Side-chain changes in an antibody Fv against a Rieske domain protein

The target was a Rieske domain-containing protein from Myxococcota, possibly one domain of a longer chain. Its binding site spanned strands, loops and a little helix, mixing nonpolar side chains with acidic and basic ones.

Target sequence: MAPKKEVGRVSVAEVKEKGLVRLTHPPFDVLVAWSDGEVFAIEDACNHAGASLAEGWLEDDCVVCPMHAYVFELRTGKLQRPKGLCGDQRTYEAEIEGDEVVVYDTFSLVVG

Starting Fv: VH: QITLKESGPTLVKPTQTLTLTCTFSGFSLSFGRFGISWIRQPPGKALEWLASIHGRDIKFYNPSLKSRLTVTKDTSKNQVVLTMTNMDPVDTATYYCARKLAYKGYYWGQGTLVTVSS VL: DIQMTQSPSSLSTSVGDRVTITCRASQDIYDSLAWYQQKPGKAPKLLIYDASTLRSGVASRFSGSGSGTDFTFTISSLQPEDVATYFCQQDLDFHATFGQGTKLEIK

Structure prediction before any mutation:
Amino acid sequence: MAPKKEVGRVSVAEVKEKGLVRLTHPPFDVLVAWSDGEVFAIEDACNHAGASLAEGWLEDDCVVCPMHAYVFELRTGKLQRPKGLCGDQRTYEAEIEGDEVVVYDTFSLVVG
Amino acid sequence: QITLKESGPTLVKPTQTLTLTCTFSGFSLSFGRFGISWIRQPPGKALEWLASIHGRDIKFYNPSLKSRLTVTKDTSKNQVVLTMTNMDPVDTATYYCARKLAYKGYYWGQGTLVTVSS
Amino acid sequence: DIQMTQSPSSLSTSVGDRVTITCRASQDIYDSLAWYQQKPGKAPKLLIYDASTLRSGVASRFSGSGSGTDFTFTISSLQPEDVATYFCQQDLDFHATFGQGTKLEIK
Repeated sequence: MAPKKEVGRVSVAEVKEKGLVRLTHPPFDVLVAWSDGEVFAIEDACNHAGASLAEGWLEDDCVVCPMHAYVFELRTGKLQRPKGLCGDQRTYEAEIEGDEVVVYDTFSLVVG
Repeated sequence: QITLKESGPTLVKPTQTLTLTCTFSGFSLSFGRFGISWIRQPPGKALEWLASIHGRDIKFYNPSLKSRLTVTKDTSKNQVVLTMTNMDPVDTATYYCARKLAYKGYYWGQGTLVTVSS
Repeated sequence: DIQMTQSPSSLSTSVGDRVTITCRASQDIYDSLAWYQQKPGKAPKLLIYDASTLRSGVASRFSGSGSGTDFTFTISSLQPEDVATYFCQQDLDFHATFGQGTKLEIK
């Protein structure tokens, strides 16, 4: 049984104000997003061309990549538009703990 | 509930600069929250996208009009402003501001008719 | 720019008739197409997105089909309240482009 690992944290106030916040975490950064009273965490690098989703914008329950307007659903990471042209974004667990959003990686390394 | 309302002059003389304001109500404009597009429709003609501004300050312009267009936003006033230089009678149109609903089209303001004539 | 070409430019037909309107994109836009209805003096109203998905609250007589570059909008049985201009919009990128519209009238 592999325990989840904290990736990072950001204040609830900052995420609410900005809507999209990039958490620097080697080897891969994480986008933290605020929508409709919920927090979400997905891989920051857009799977199409590697642009930072934190530099994009929110539309409804999705984030739009600033480079080619690819649309990913925040809850699932699934590519919504254009369908099938790149992989879905990896998702992370995000929880509100006091005044902070805490992001957890629930994956474990199973091959070296 | 978000509403969008266009405001500005309804009559502009040729060569003047048009300034239109889109004002939001029921929701504070915030960085990274949504984008606003300006779209116009000459009487009896097709809709033509002009410009959009997204997130903090990401802007896109119609290439055929780019030298004439500037879009800015003022988050403290819940406003997006379009300026269009060197107006001509062919620019007579209804001007809309619109919010994109992700991949589900646009939510439109009521529009404002701008007439360009001497 | 992705050019949208719409046909026909106008159509006059009878209540109860089937109406078909087409849009062609200048490049592959996959399923990224929306259809709008616009009545005189009003803002456009979204009917269909993702080429074939009917917006909630829109009458079931409206439908859309197609993918890639060729798209079709259909009214299965024309009603008097359907008199309007209809047009498509590609929704693939943030640089929206629109068909020129089809003015629908009842004879």

Numbering runs sequentially along each chain, and binder residues are marked VH or VL. All structures and shifts in binding described here were computed, and none was measured.

In the starting model, VH His54, Ile58 and Phe60 and VL Phe94 gathered around target Trp57. VH Ala102 and Arg99 met the target's acidic Glu59 and Asp60, respectively, while VL Asp50 and Asp91 formed salt bridges with target Arg81.

The first mutant, VH G32A in CDR-H1, was predicted to improve binding greatly. Alanine kept the glycine's backbone hydrogen bond with target Leu58 and added packing against Gly19, Leu20 and Leu58. Neighbouring VH Arg33 also gained contacts with target Leu58 and Asp60. The methyl group probably filled a small nonpolar space without disturbing the backbone pairing. This mutant became the baseline.

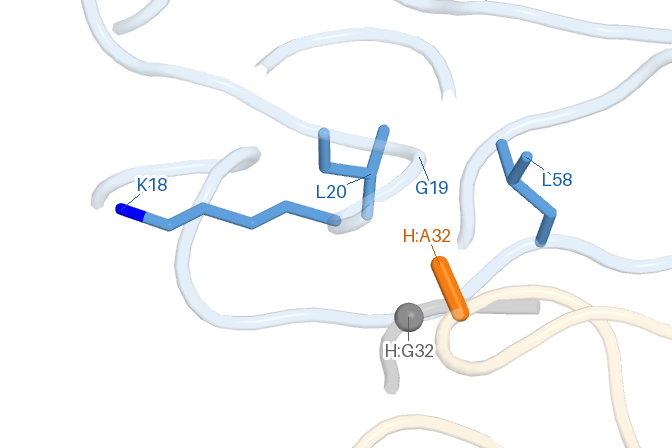
VH G32A is shown with the old residue in gray, the new one in orange, and target Lys18, Gly19, Leu20 and Leu58 in blue. These views use one predicted model apiece and draw its polar contacts as dashes; the description keeps to bonds found in a majority of the models.

With VH S30G, predicted binding was essentially unchanged. The serine had bonded to the backbone of target Glu17 in the starting model, but it had no lasting contact in the baseline, and glycine made none either. There was apparently little to lose here, and serine stayed.

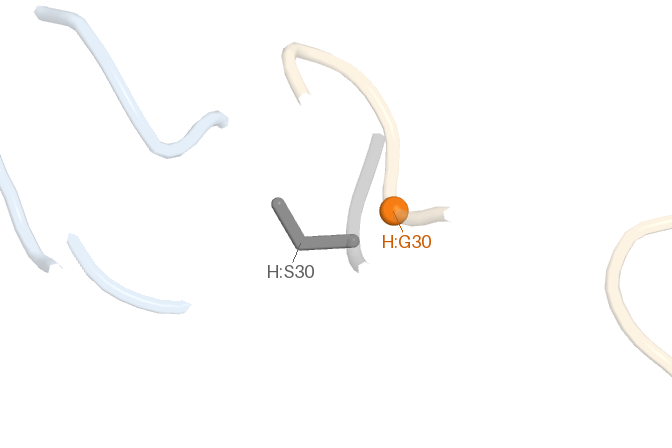
VH S30G is shown with no target residue near enough to draw.

A mutant combining VH F31T, VH R33N and VL D91Y ranked lower. VH Thr31 lost the phenylalanine's contact with target Lys18. VH Asn33 still met target Leu58 but lacked the arginine's salt bridge to Asp36 and its hold on Asp60. VL Tyr91 lay against target Arg81 without the aspartate's charge pairing. Any of these losses could have mattered, and the set was dropped.

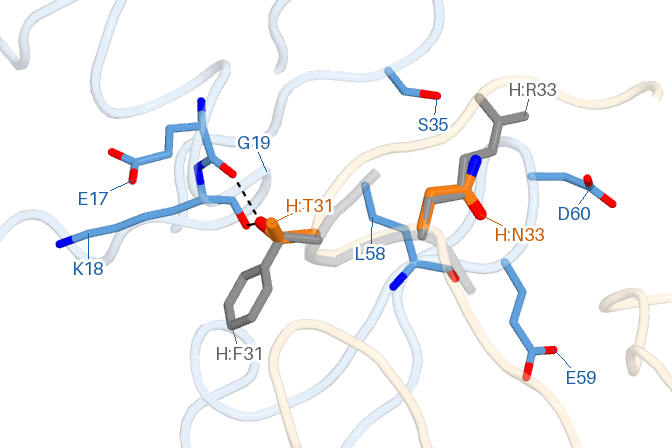
VH R33N and F31T are shown near target Glu17, Lys18, Leu58 and Asp60.

VH G55A, in CDR-H2, was expected to hurt binding. Glycine had only grazed target Trp57, and alanine added just a faint touch on Gly56. Elsewhere, target Asp60 switched salt-bridge partners from VH Arg99 to VH Lys104. These contacts did not explain the decline, though the loop may need a backbone shape that glycine adopts most easily.

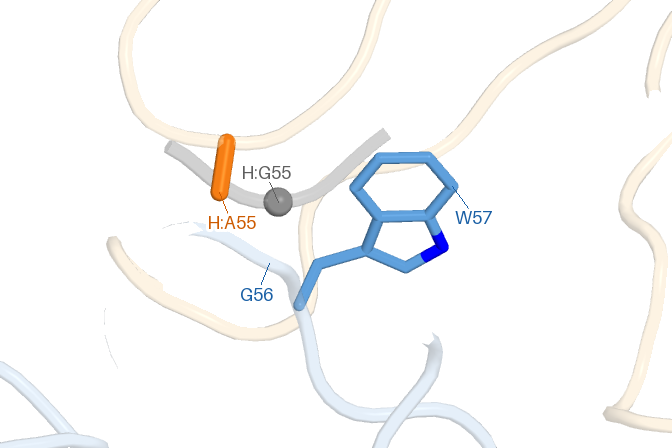
VH G55A is shown beside target Gly56 and Trp57.

VH K100R, in CDR-H3, ranked about level with the baseline and was not kept. Lysine had brushed target Glu59, whereas arginine sat near the like charge of target Arg81. In this model the new side chain formed no salt bridge.

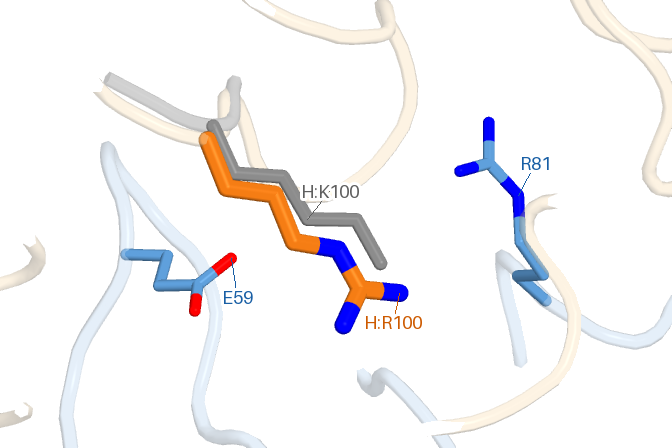
VH K100R is shown with target Glu59 and Arg81.

Predicted binding was much weaker for VH H54W. Histidine had rested against target Trp57, but with tryptophan the complex could not be modelled reliably. The larger ring may have been too bulky for a spot already shared by several binder side chains.

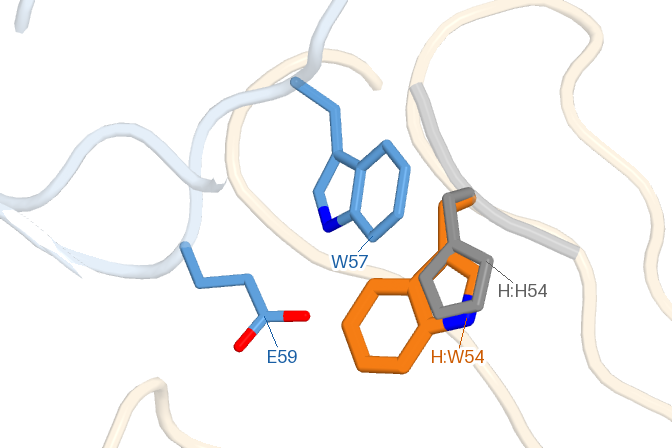
VH H54W is overlaid on the baseline pose beside target Trp57 and Glu59.

Together, VH G55R, F60D and L101F were predicted to impair binding severely. In the baseline, VH Phe60 lay against target Trp57, VH Gly55 skimmed the same residue, and VH Leu101 lightly touched target Glu59 and Asp60. The mutant gave no dependable structure. Placing charges around a large aromatic ring was a plausible cause, but the effects of the changes could not be separated.

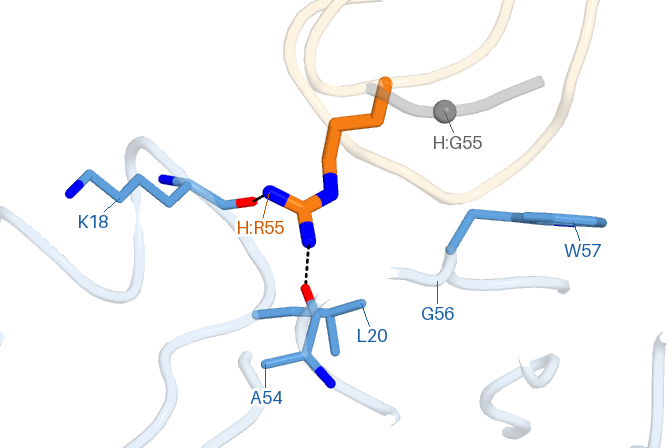
VH G55R is shown with target Lys18, Leu20, Ala54, Gly56 and Trp57.

The VH F31Q mutant was expected to be a far weaker binder. Phenylalanine had leaned on target Lys18, while glutamine found no stable partner. VH Ala32 also lost its packing with target Gly19 and Leu58, and VH Arg33 lost its bond to the backbone of target Asp60. The ring probably helped seat the whole loop, which would also fit the lower rank of the mutant containing F31T.

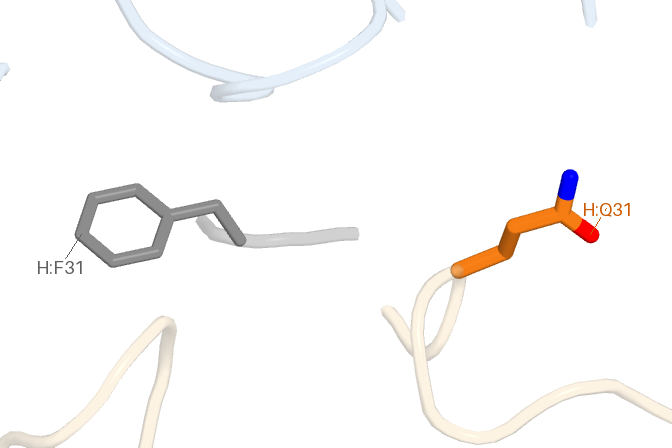
VH F31Q is shown with the baseline binder overlaid on the new pose and no target residue within drawing range.

VH G55S ranked far lower than the baseline. Unlike glycine, serine hydrogen-bonded to the backbone of target Leu58, and VH Arg56 picked up contacts too. However, VH Phe31 came away from target Lys18, and VH Ala32 from target Gly19 and Leu20. The new polar bonds seemed a poor trade for that CDR-H1 packing. Like the alanine result, this suggested that even a small side chain fitted badly here.

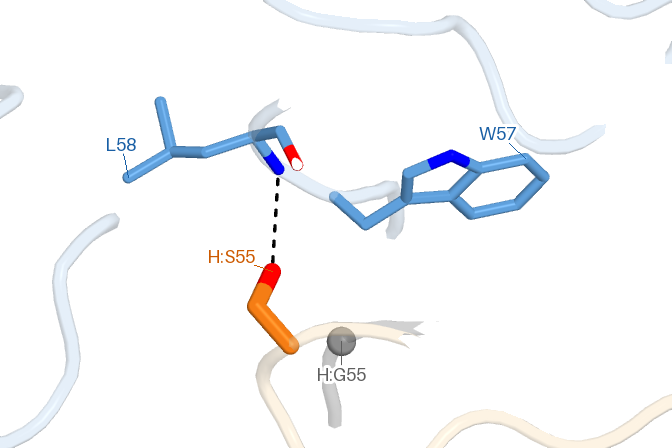
VH G55S is shown next to target Trp57 and Leu58.

VL D50E, in CDR-L2, made no appreciable difference to predicted binding. Aspartate had paired with target Arg81 and Lys83, and the longer glutamate paired with Lys83 alone. Keeping a negative charge near this basic patch may have been sufficient. The baseline retained aspartate.

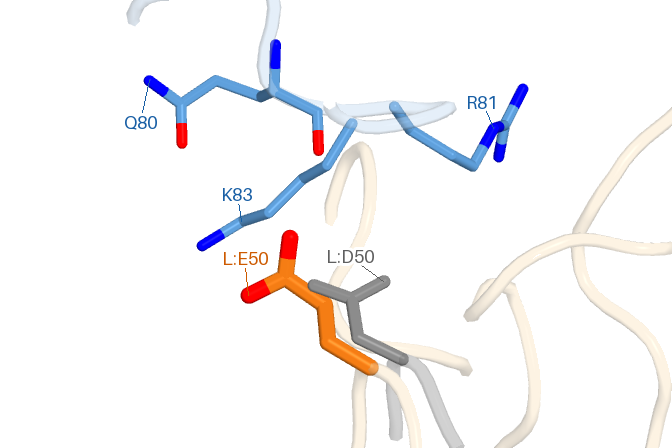
VL D50E is shown with target Gln80, Arg81 and Lys83.

The combination of VH K100R, VL L92E and VL F94I was predicted to improve binding. VH Arg100 now lay along target Glu59 and formed a salt bridge that the lysine had lacked. Where VL Leu92 had made only glancing contacts, glutamate settled against target Pro82 and hydrogen-bonded to the Lys83 backbone. VL Ile94 kept the phenylalanine's contacts with target Trp57 and Ala69 but gave up Pro66, Met67 and His68. In CDR-H1, contacts shifted toward target Lys16 and Glu17.

Since VH K100R alone had been neutral, the gain presumably needed at least one VL change, though no single change could be credited. All three entered the baseline.

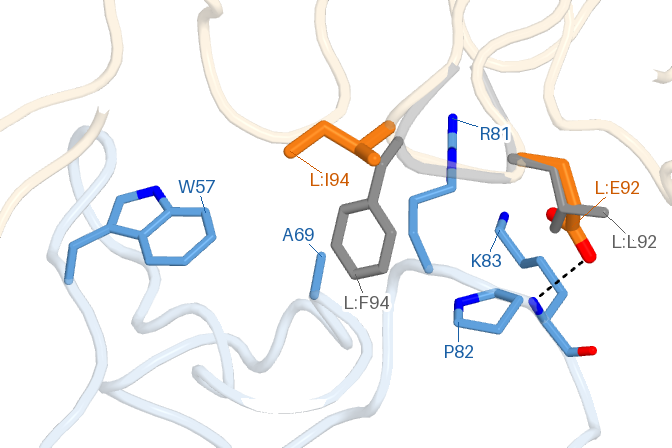
VL F94I and L92E are shown with target Trp57, Ala69, Arg81, Pro82 and Lys83, with the previous binder overlaid on the new pose.

On this baseline, VH A102V was expected to hurt. Alanine had fitted against target Glu59 and Cys62, with its backbone hydrogen-bonded to Glu59. Valine still touched Glu59 but lost that bond and the Cys62 contact, and the salt bridge from VH Arg100 disappeared. The branched side chain probably kept the loop from sitting as closely.

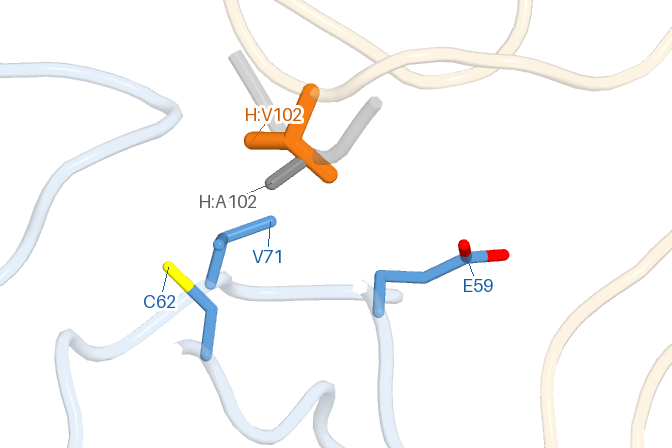
VH A102V is shown with target Glu59, Cys62 and Val71.

A mutant carrying VH R100N, VH L101Y and VL I94W had much weaker predicted binding. Its placement on the target was too uncertain for contacts to be read. Asparagine removed the charge that had paired with target Glu59, tyrosine enlarged a residue at the fringe of the interface, and tryptophan added bulk near target Trp57 and Ala69. Which mattered most remained unknown.

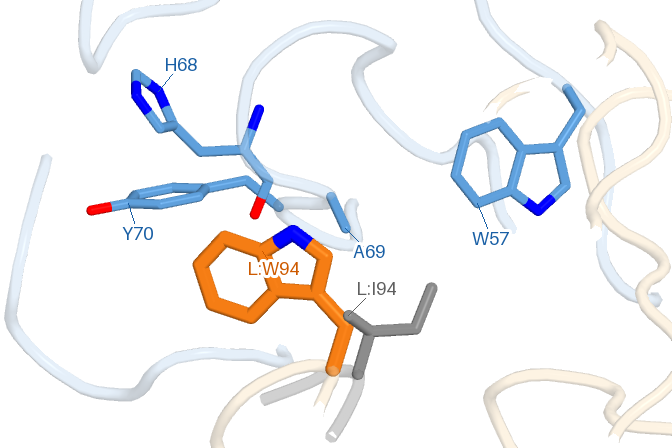
VL I94W is overlaid on the baseline pose near target Trp57, His68, Ala69 and Tyr70.

VH A102K was predicted to impair binding greatly. Lysine reached target Asp61 for a salt bridge but gave up the alanine's contacts with Glu59 and Cys62, and CDR-H1 lost its links to target Lys16 and Glu17. Taken with the valine result, this suggested that small size mattered more here than complementary charge.

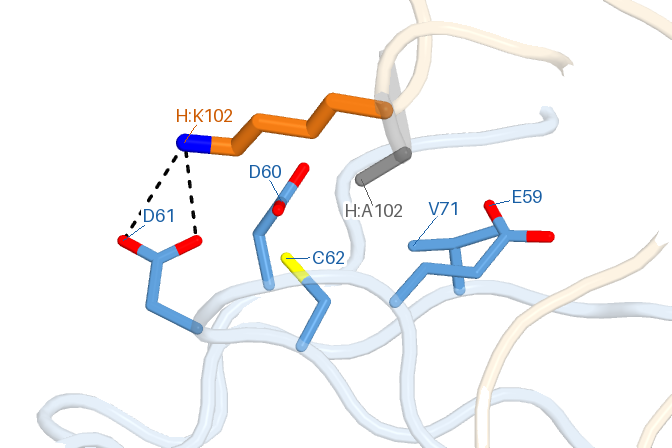
VH A102K is shown with target Glu59, Asp60, Asp61, Cys62 and Val71.

VL I94D gave what was expected to be a far weaker binder. Isoleucine had covered target Trp57 and Ala69, and no trustworthy arrangement emerged with aspartate. A carboxylate against that nonpolar surface would probably shed water with little to compensate.

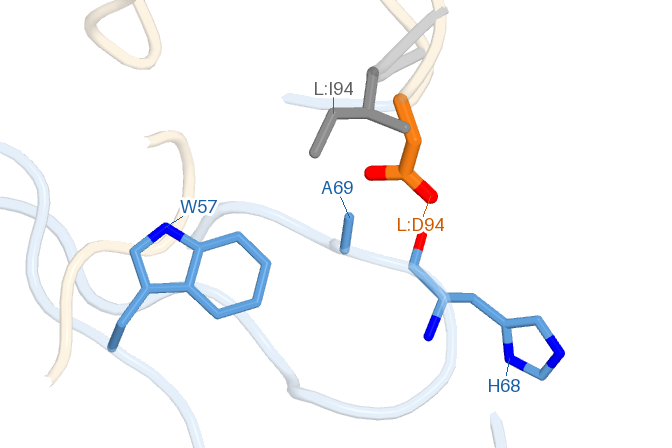
VL I94D is overlaid on the baseline pose beside target Trp57, His68 and Ala69.

The mutant with VH R99Y, R100K and Y103F ranked much lower. VH Arg99 and Arg100 had formed salt bridges with target Asp60 and Glu59, and neither replacement held a steady contact. VH Phe103 kept the tyrosine's packing and added target Val71, but lost the hydrogen bonds to target Glu73 and Arg81. The combined loss of polar contacts in CDR-H3 was a likely cause, although VH Phe31 also lost its packing.

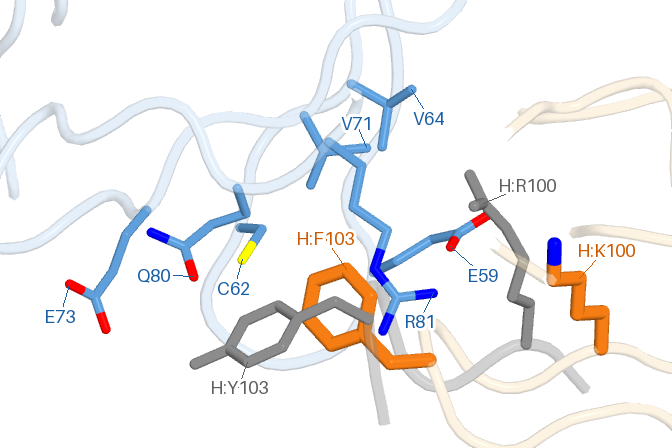
VH Y103F and R100K are shown with target Glu59, Cys62, Val71, Glu73, Gln80 and Arg81.

Predicted binding was stronger with VH I58V, in CDR-H2. Valine met target Trp57 and Pro66 just as isoleucine had, so the local contacts did not explain the gain. Farther off, VH Ala32 regained target Gly19 and VH Arg33 engaged target Ser35 and Leu58, while that loop let go of target Lys16 and Glu17. The shorter side chain may have allowed VH to settle differently. The change was kept.

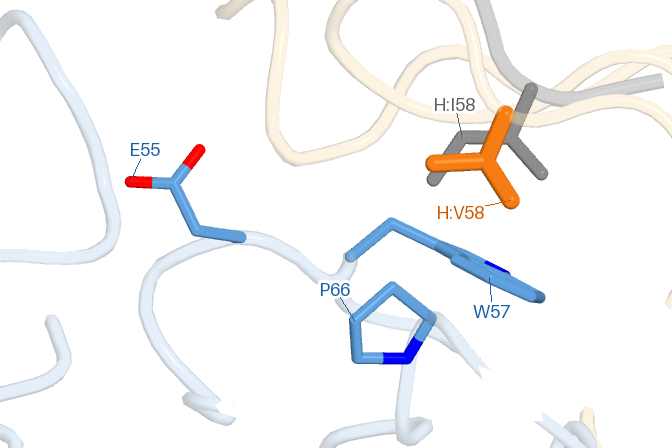
VH I58V is shown with target Glu55, Trp57 and Pro66.

That mutant was the best design overall, carrying VH G32A, I58V and K100R with VL L92E and F94I. It ranked far higher than the starting Fv, and its interface was modelled with confidence.

Final Fv: VH: QITLKESGPTLVKPTQTLTLTCTFSGFSLSFARFGISWIRQPPGKALEWLASIHGRDVKFYNPSLKSRLTVTKDTSKNQVVLTMTNMDPVDTATYYCARRLAYKGYYWGQGTLVTVSS VL: DIQMTQSPSSLSTSVGDRVTITCRASQDIYDSLAWYQQKPGKAPKLLIYDASTLRSGVASRFSGSGSGTDFTFTISSLQPEDVATYFCQQDEDIHATFGQGTKLEIK

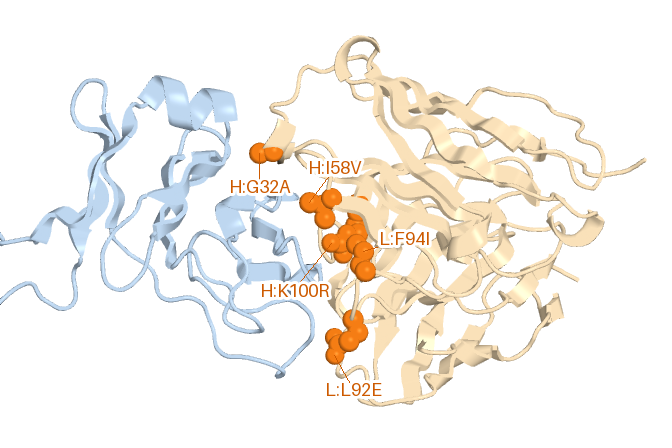
The final complex is shown with the target in pale blue, the binder in pale orange, and side chains that differ from the start as orange spheres.

The predictions favored moderately sized, uncharged side chains around target Trp57, Pro66 and Ala69, supplied by VH His54, Val58 and Phe60 and VL Ile94. In CDR-H1 they favored phenylalanine at VH 31 and alanine at VH 32, which packed by target Gly19 and Leu20 while pairing its backbone with Leu58. The smallest residues tried did best at VH 55 and VH 102, namely glycine and alanine.

Around this core, the favored design matched the target's charges. VH Arg56, Arg100 and Lys104 paired with target Glu55, Glu59 and Asp60, respectively. VL Asp31, Asp50, Asp91 and Glu92 faced the target's basic loop from Arg81 to Lys83, with VH Tyr103 lying against target Gln80 and Arg81. Most of these roles rested on modelled contacts or combined changes rather than isolated tests.

The predictions argued against bulky or charged replacements beside target Trp57, polar replacements for VH Phe31, larger residues at VH 55 or VH 102, and stripping CDR-H3 of its polar contacts. They favored preserving close packing and backbone hydrogen bonds over gaining a new hydrogen bond or salt bridge at their expense.